# Substitutions in a nanobody directed at a Chryseobacterium helix-turn-helix transcriptional regulator

Target, the regulator or possibly one domain of it: KMIQEKLRTLRKQKKMSQETMAKILSTDTSSYSRKENGKSKIHDDEWEKLAKALEVSVDDIKESEFSGNCSQ

Starting nanobody (VHH): QVQLVESGGGLVQAGGSLRLSCAASGFTFSSYNSRWYRQAPGKEREWVAAIFADIDITYYADSVKGRFTISRDNAKNTVYLQMNSLKPEDTAVYYCNVALMRSGGTYEAYWGQGTQVTVSA

The predicted pose of the binder on its target:
Amino acid sequence: KMIQEKLRTLRKQKKMSQETMAKILSTDTSSYSRKENGKSKIHDDEWEKLAKALEVSVDDIKESEFSGNCSQ
Amino acid sequence: QVQLVESGGGLVQAGGSLRLSCAASGFTFSSYNSRWYRQAPGKEREWVAAIFADIDITYYADSVKGRFTISRDNAKNTVYLQMNSLKPEDTAVYYCNVALMRSGGTYEAYWGQGTQVTVSA
Repeated sequence: KMIQEKLRTLRKQKKMSQETMAKILSTDTSSYSRKENGKSKIHDDEWEKLAKALEVSVDDIKESEFSGNCSQ
Repeated sequence: QVQLVESGGGLVQAGGSLRLSCAASGFTFSSYNSRWYRQAPGKEREWVAAIFADIDITYYADSVKGRFTISRDNAKNTVYLQMNSLKPEDTAVYYCNVALMRSGGTYEAYWGQGTQVTVSA
């Protein structure tokens, strides 16, 4: 379970709200918030949608399994 | 040759309306996120509105919410900015921008030359 630090940082840099990101994934804001905080999974198709919206590659926003943000 | 050409700018009185157009040649808008920016003299360029590639989700800067509407006509390969209830502080050069991150990591972005909007008190 992994806090999505790269995703959060880039979203804020591009001045995009969690509400806008939730719309991109066709979900509500609280469900998106749980995904960004590592309390719910982001699926591969969702990663692609987020990356396209943020104009980056998935690797730019998805934490590697060796990232310092992964607590377990 | 890839080009973005803005048009529709001009002089308008406060409270008036203008519609800006951004026509693309050499590529197709549907794969690109499309945006409008503006720059007033002596100020940094600021983002105004966006419409995402392949979906009709839009978002706006707080200063223009409820007054400006971004839209896209794929048949005409054109993005529009409908500007209503214009204020003198909307005076700026308006720029169209598109961007896409391609698979393989190549970032593509294109800018138009800009169109002047002047709003008189």

The site comprised two neighbouring target surfaces: a largely nonpolar patch formed by Met16, Thr20, Lys23, Ile24 and Ala53, and the charged residues Lys52 and Glu55. The binder's CDR2 loop covered the patch and paired with target Lys52, while CDR1 and CDR3 surrounded target Glu55.

All structures and effects on binding were computed rather than measured. Numbering is sequential along each chain, not by an antibody scheme, and residues belong to the binder unless assigned to the target. Each variant was compared with the parent sequence, meaning the best design up to that point, which was retained unless stated otherwise.

## 1. p.Arg35Trp + p.Ile57Phe

Arg35 in CDR1 formed a salt bridge with target Glu55, and Ile57 in CDR2 lay against target Lys23 and Ile24. The variant was predicted to bind more weakly. It could not be placed reliably on the target, but losing the charge pair was a plausible cost.

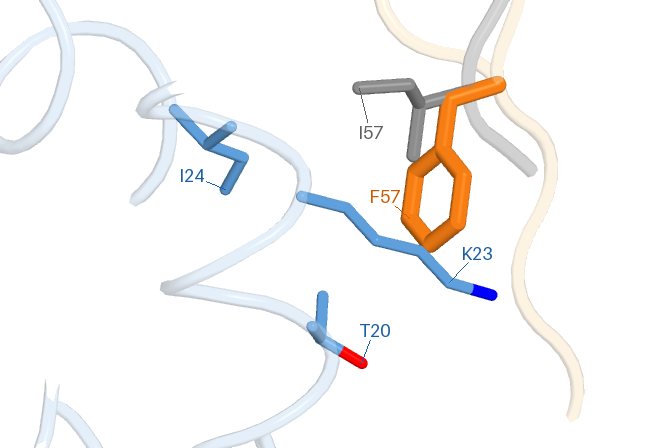
Close-up of p.Ile57Phe, with the old side chain gray, the new one orange, and target Thr20, Lys23 and Ile24 blue. These views use one predicted model apiece and draw its polar contacts as dashes; the text counts only contacts that most of the models share.

## 2. p.Asn33Tyr + p.Arg35Leu

Asn33 in CDR1 hydrogen-bonded to the backbone of target Lys52 and Ala53 and joined Arg35 in holding target Glu55. Replacing both was predicted to weaken binding. The binding mode was uncertain, although leucine cannot form a salt bridge and tyrosine may have been too long to reproduce asparagine's bonds.

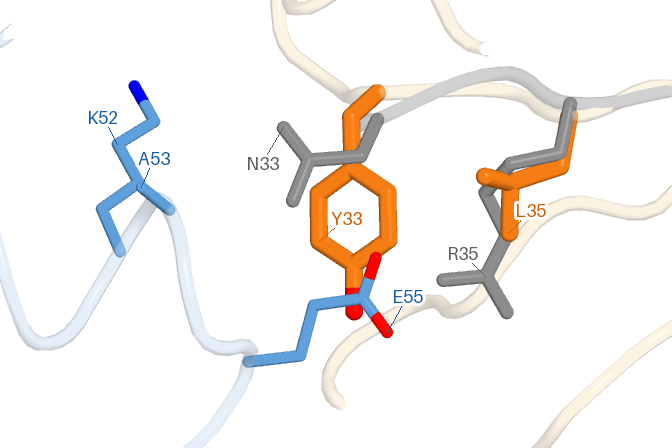
p.Asn33Tyr + p.Arg35Leu laid onto the parent pose, with target Lys52, Ala53 and Glu55.

## 3. p.Asp54Phe + p.Tyr107Thr

Asp54 in CDR2 made a salt bridge with target Lys52, while Tyr107 in CDR3 rested against target Glu55 and hydrogen-bonded to it. Weaker binding was predicted. No dependable complex emerged; removing an acid and an aromatic ring probably deprived both target residues of partners.

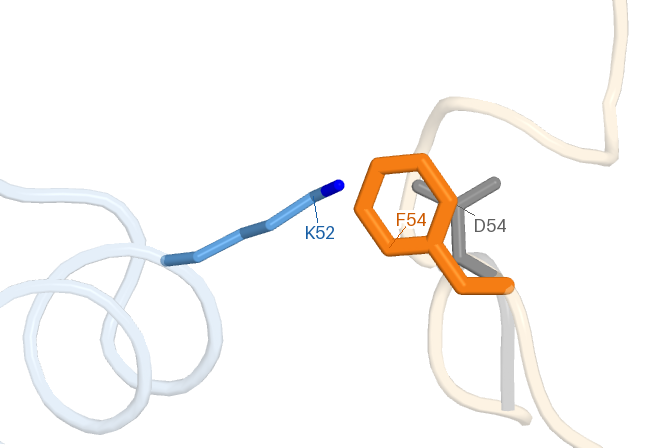
p.Asp54Phe superimposed on the parent pose beside target Lys52.

## 4. p.Ser31Lys + p.Ile57Thr

Ser31 in CDR1 grazed target Lys52, and Ile57 contacted target Lys23 and Ile24. These substitutions were predicted to weaken binding. The new contacts were unresolved, leaving repulsion between lysines and reduced hydrophobicity at position 57 as possible causes.

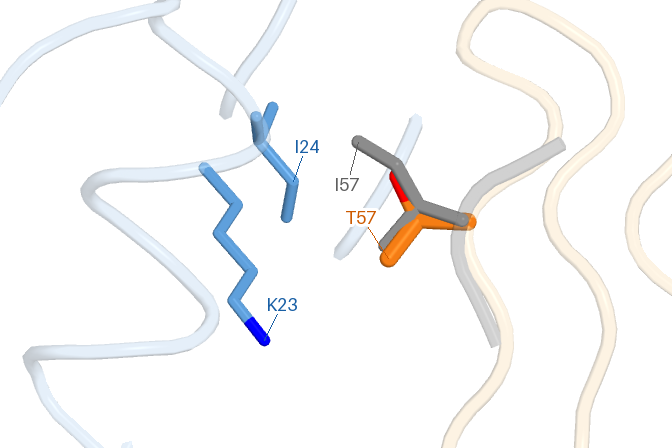
p.Ile57Thr laid onto the parent pose near target Lys23 and Ile24.

## 5. p.Arg35Lys + p.Asp54Gly + p.Tyr59Phe

Arg35 and Asp54 supplied the two salt bridges, and Tyr59 in CDR2 leaned on target Met16. The variant was predicted to bind more weakly and had no reliable orientation. Removing the carboxylate of Asp54 was the least conservative change, though its effect was not isolated.

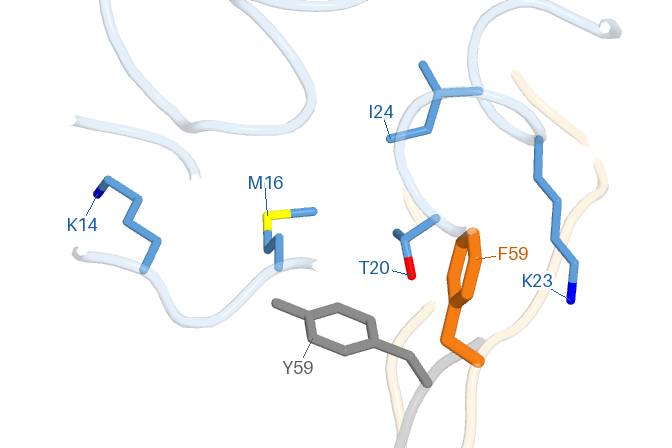
p.Tyr59Phe with target Lys14, Met16, Thr20, Lys23 and Ile24.

## 6. p.Phe52Leu + p.Ile57Val

Phe52 in CDR2 spanned target Met16, Thr20, Ile24 and Ala53, while Ile57 met target Lys23 and Ile24. The pair was predicted to strengthen binding and was carried forward. Leu52 kept target Ile24, Val57 kept target Lys23, and framework Trp47 now reached target Lys15. Although the smaller side chains touched less of the patch, they may have let the nanobody settle more favorably while remaining hydrophobic.

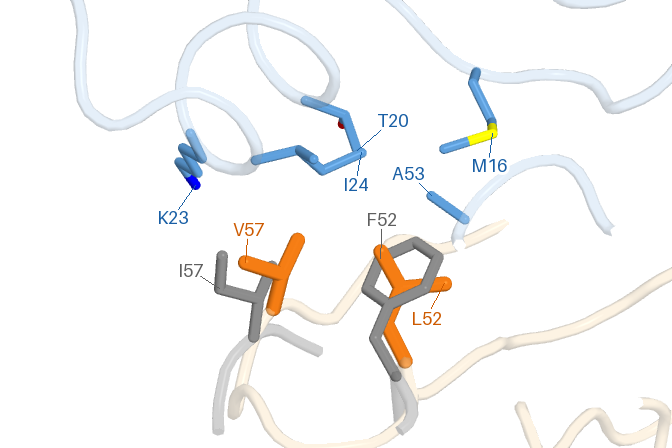
p.Phe52Leu + p.Ile57Val with target Met16, Thr20, Lys23, Ile24 and Ala53.

## 7. p.Asn33Arg + p.Val57Thr

Asn33 linked the target backbone and target Glu55 through hydrogen bonds, and Val57 touched target Lys23. This variant was predicted to bind far more weakly. Its placement was unreliable, but arginine may have overfilled a space suited to a short amide, and threonine added polarity to a nonpolar contact.

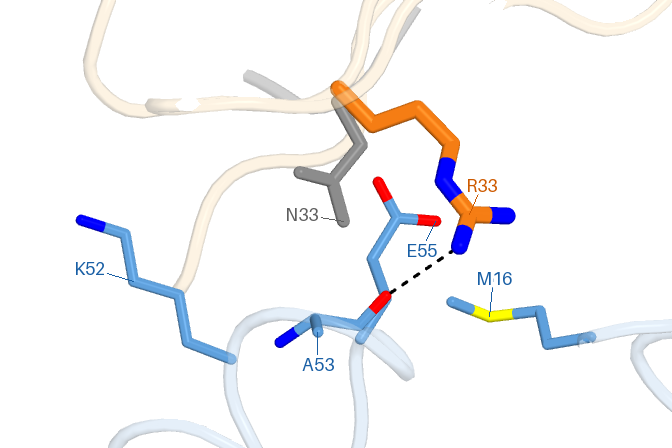
p.Asn33Arg among target Met16, Lys52, Ala53 and Glu55.

## 8. p.Ala53Gly + p.Ile55Leu

In CDR2, Ala53 brushed target Lys52 and Ile55 rested on target Ile24. The variant was predicted to bind more tightly and became the parent sequence. Leu55 retained the same partner, and Gly53 made no persistent contact. The contacts did not explain the gain, though glycine might have eased the loop's conformation.

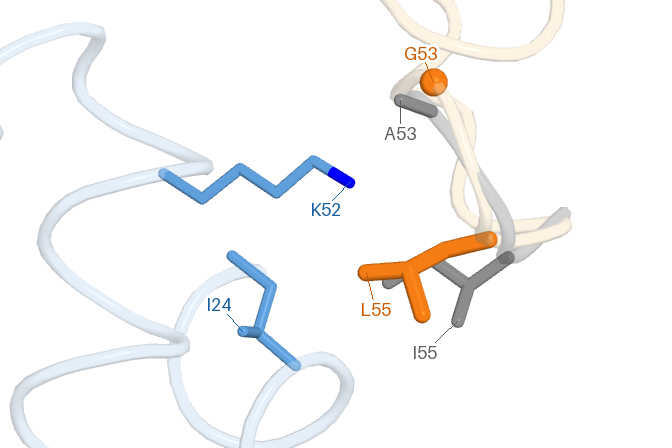
p.Ala53Gly + p.Ile55Leu near target Ile24 and Lys52.

## 9. p.Ser31Asp + p.Leu52Ile

Ser31 lay just within reach of target Lys52, and in this parent Leu52 contacted target Met16 and Ile24. The substitutions were predicted to weaken binding. Asp31 formed no salt bridge, and Ile52 met target Ala53 instead. Val57 gained target Ile24 and Met101 gained target Glu55 and Val56, while Tyr107 lost target Val56. Branching nearer the backbone may have drawn residue 52 away from its former hydrophobic partners.

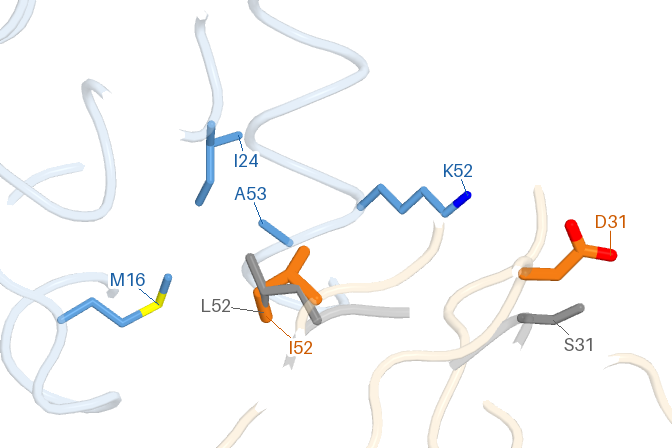
p.Ser31Asp + p.Leu52Ile with target Met16, Ile24, Lys52 and Ala53.

## 10. p.Phe29Ile + p.Leu55Ile + p.Met101Arg

Neither Phe29 in CDR1 nor Met101 in CDR3 consistently touched the target, whereas Leu55 contacted target Ile24. Tighter binding was predicted, and all three substitutions entered the parent sequence. The restored Ile55 kept its partner, and Ile29 and Arg101 had no lasting contacts. Ser31 gained a backbone hydrogen bond with target Lys52 as Asn33 lost its bond to that residue, suggesting an indirect adjustment of CDR1.

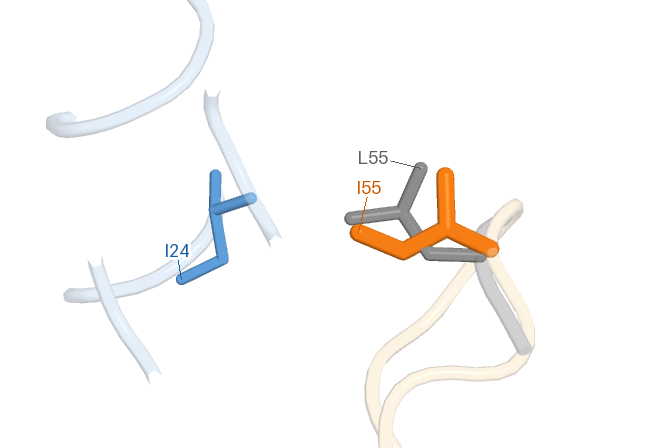
p.Leu55Ile beside target Ile24.

## 11. p.Asn33Arg + p.Val57Asp + p.Tyr59Thr

Asn33 bonded to target Ala53 and Glu55, Val57 touched target Lys23, and Tyr59 covered target Lys15, Met16 and Thr20. The combination was predicted to weaken binding greatly.

The nanobody shifted. Arg33 touched target Glu55 without hydrogen bonding, Thr59 disengaged, and Trp47 and Asp54 lost their packing. New interactions included a hydrogen bond from Asp57 to target Thr20 and a salt bridge from Arg101 to target Glu48, but these apparently could not replace the asparagine network and aromatic cover.

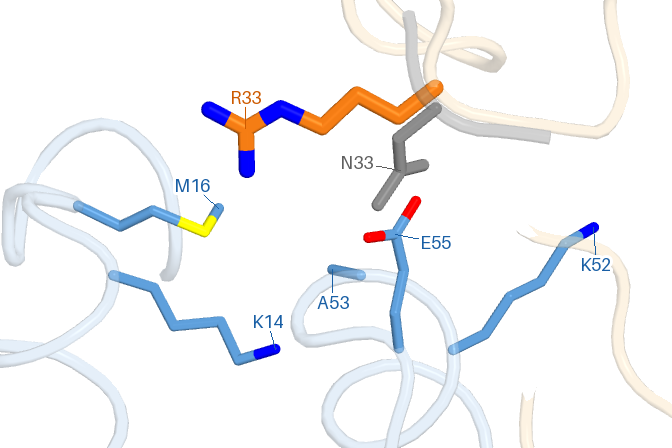
p.Asn33Arg with target Lys14, Met16, Lys52, Ala53 and Glu55.

## 12. p.Val57Ala + p.Tyr107Leu

Val57 and Tyr107 lay against target Lys23 and Glu55, respectively. The variant was predicted to bind much more weakly. No trustworthy arrangement was found; trimming both side chains probably removed packing surface from both parts of the site.

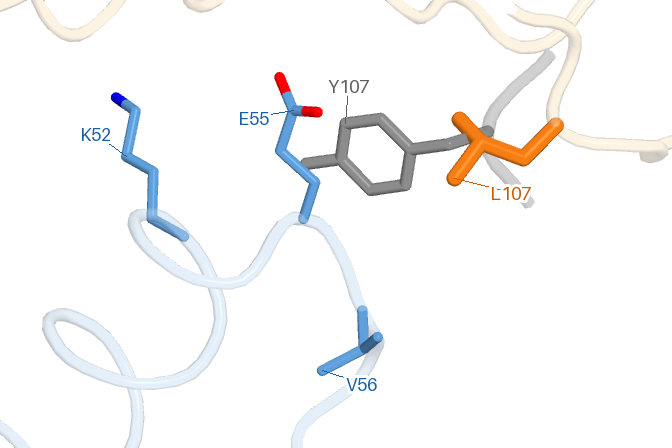
p.Tyr107Leu near target Lys52, Glu55 and Val56.

## 13. p.Ser31Glu + p.Leu100Ile

Ser31 made a backbone hydrogen bond with target Lys52, and Leu100 in CDR3 had no stable contact. Predicted binding was essentially unchanged, and the parent sequence was kept. Glu31 preserved the bond and Ile100 stayed unengaged, consistent with neither side chain contributing much.

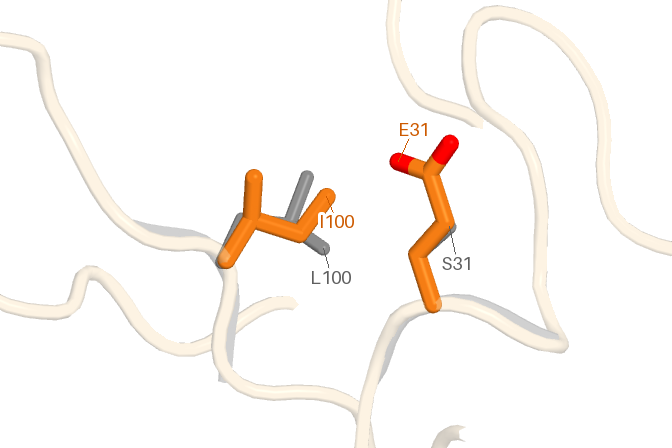
p.Ser31Glu + p.Leu100Ile, with no target residue close enough to be drawn.

## 14. p.Asp54Asn + p.Val57Asn

Asp54 both packed and paired with target Lys52, while Val57 met target Lys23. Introducing the two amides was predicted to weaken binding sharply. The geometry remained uncertain, but the likely costs were lost charge at position 54, despite a similar shape, and lost hydrophobicity at 57.

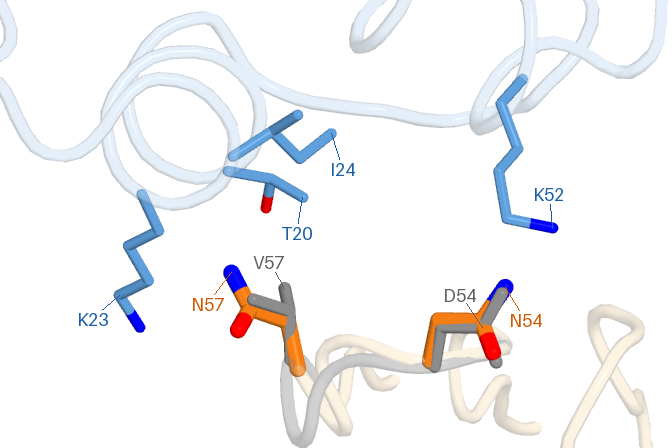
p.Asp54Asn + p.Val57Asn laid onto the parent pose, with target Thr20, Lys23, Ile24 and Lys52.

## 15. p.Ser31Glu + p.Tyr107Leu

Ser31 held its backbone bond with target Lys52, and Tyr107 flanked target Glu55. This variant was predicted to bind more weakly. Leu107 still reached target Glu55, but Glu31 only skimmed target Lys52 and Ile55 left target Ile24. Since Glu31 was tolerated in variant 13, losing the tyrosine was the likelier cause. The steeper decline in variant 12 suggested an additional cost from Ala57.

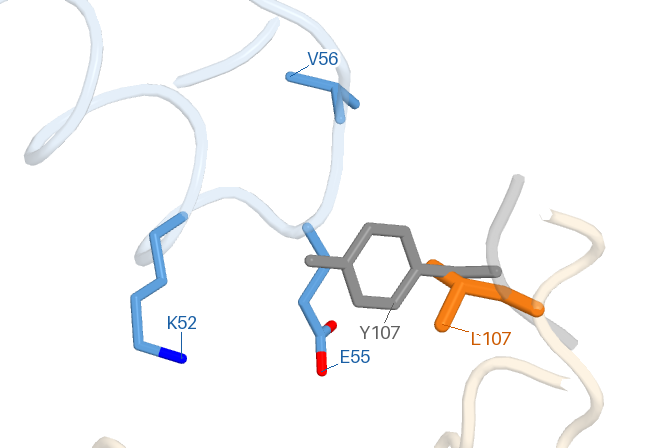
p.Tyr107Leu alongside target Lys52, Glu55 and Val56.

## 16. p.Asp54Tyr + p.Tyr107His

Asp54 countered the charge of target Lys52, and Tyr107 rested on target Glu55. Far weaker binding was predicted. Tyr54 touched the lysine without a salt bridge, and Ser31 lost its backbone bond. His107 kept its packing and added a hydrogen bond to the backbone of target Glu55, which seemingly did not offset those losses.

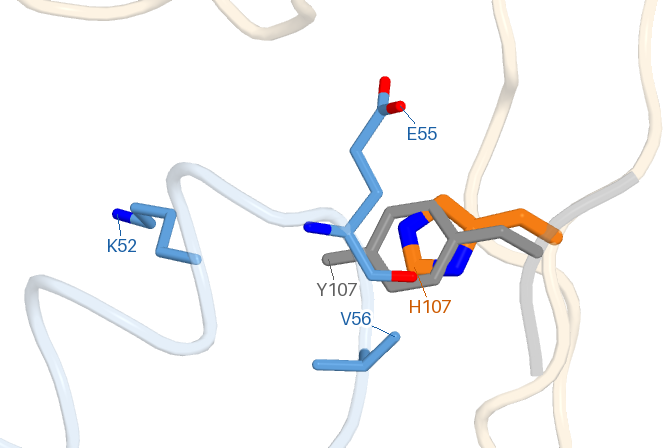
p.Tyr107His with target Lys52, Glu55 and Val56.

## 17. p.Asp54Gln + p.Tyr59Glu + p.Tyr107Lys

Asp54 paired with target Lys52, Tyr59 spanned target Lys15, Met16 and Thr20, and Tyr107 bordered target Glu55. The variant was predicted to bind far more weakly, and its interface could not be defined. Although the new charges were opposite to nearby target charges, they presumably could not replace two aromatic rings and an established salt bridge.

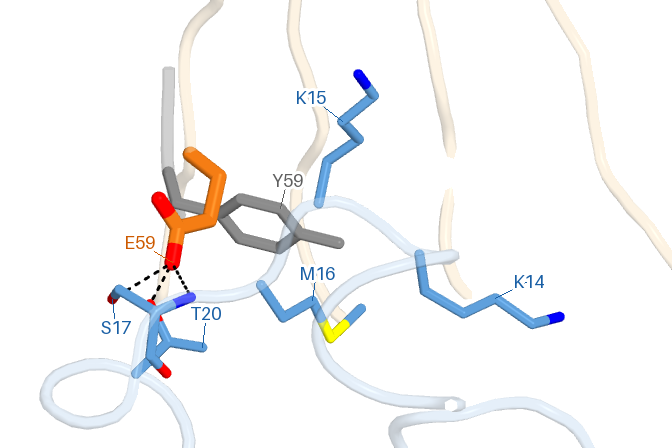
p.Tyr59Glu near target Lys14, Lys15, Met16, Ser17 and Thr20.

## 18. p.Ser31Gln + p.Arg35Lys + p.Val57Tyr

Ser31 bonded to target Lys52, Arg35 paired with target Glu55 near the like-charged target Lys14, and Val57 touched target Lys23. Together the substitutions were predicted to weaken binding. Lys35 preserved the salt bridge, Tyr57 reached target Thr20 and Lys23, and Ala99 gained target Glu55. However, Gln31 lost the backbone bond and Tyr59 lost target Lys15, perhaps because the added bulk altered how the loops sat.

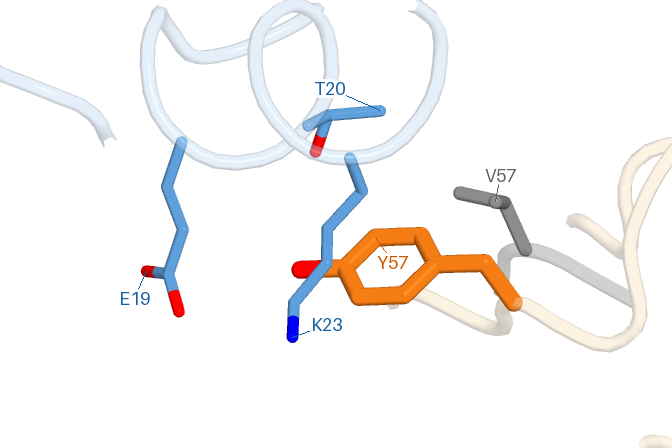
p.Val57Tyr beside target Glu19, Thr20 and Lys23.

## 19. p.Asn33Phe + p.Asp54Glu + p.Tyr107Phe

Asn33 hydrogen-bonded to target Ala53 and Glu55, Asp54 paired with target Lys52, and Tyr107 contacted target Glu55. The set was predicted to weaken binding severely, with no dependable model of the complex. Two substitutions were conservative, making the bulky, nonpolar Phe33 the leading suspect, although it was not tested alone.

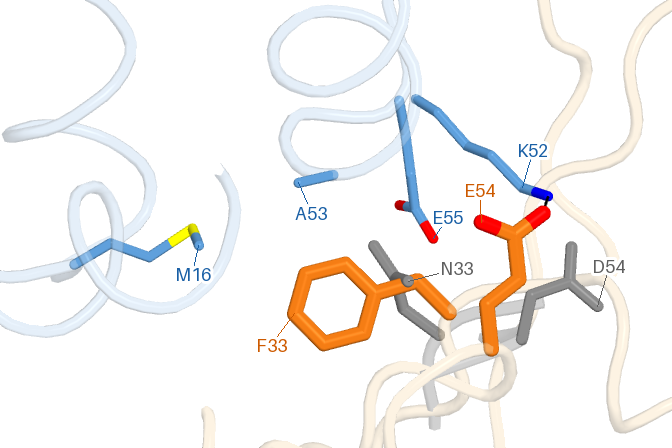
p.Asn33Phe + p.Asp54Glu among target Met16, Lys52, Ala53 and Glu55.

## Final design and preferences of the site

The best sequence overall was variant 10: QVQLVESGGGLVQAGGSLRLSCAASGFTISSYNSRWYRQAPGKEREWVAAILGDIDVTYYADSVKGRFTISRDNAKNTVYLQMNSLKPEDTAVYYCNVALRRSGGTYEAYWGQGTQVTVSA

It differed from the start by p.Phe29Ile + p.Phe52Leu + p.Ala53Gly + p.Ile57Val + p.Met101Arg and was predicted to bind far more tightly, with a confidently modelled interface.

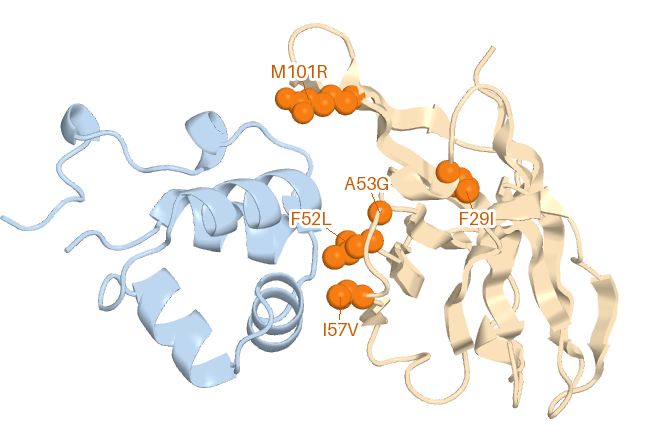
The final complex, with the target pale blue, the binder pale orange and side chains that differ from the start as orange spheres.

The predictions favored keeping three polar anchors: a short amide at Asn33 for target Glu55 and the backbone of target Ala53, a positive charge at Arg35 for target Glu55, and a short acid at Asp54 for target Lys52. They also favored aromatic packing by Tyr107 on target Glu55, Tyr59 on target Lys15, Met16 and Thr20, and Trp47 on target Lys15. Over target Met16, Lys23 and Ile24, moderately sized aliphatic residues fared best: Leu52, Val57, and isoleucine or leucine at 55. Position 31 contributed a backbone hydrogen bond and tolerated glutamate in one variant.

Because substitutions were always combined, preferences at single positions remained inferences. Within that limit, the predictions argued against bulky residues at 33, loss of charge at 35 or 54, isoleucine at 52, polar, aromatic or very small residues at 57, and replacement of the tyrosines at 59 and 107.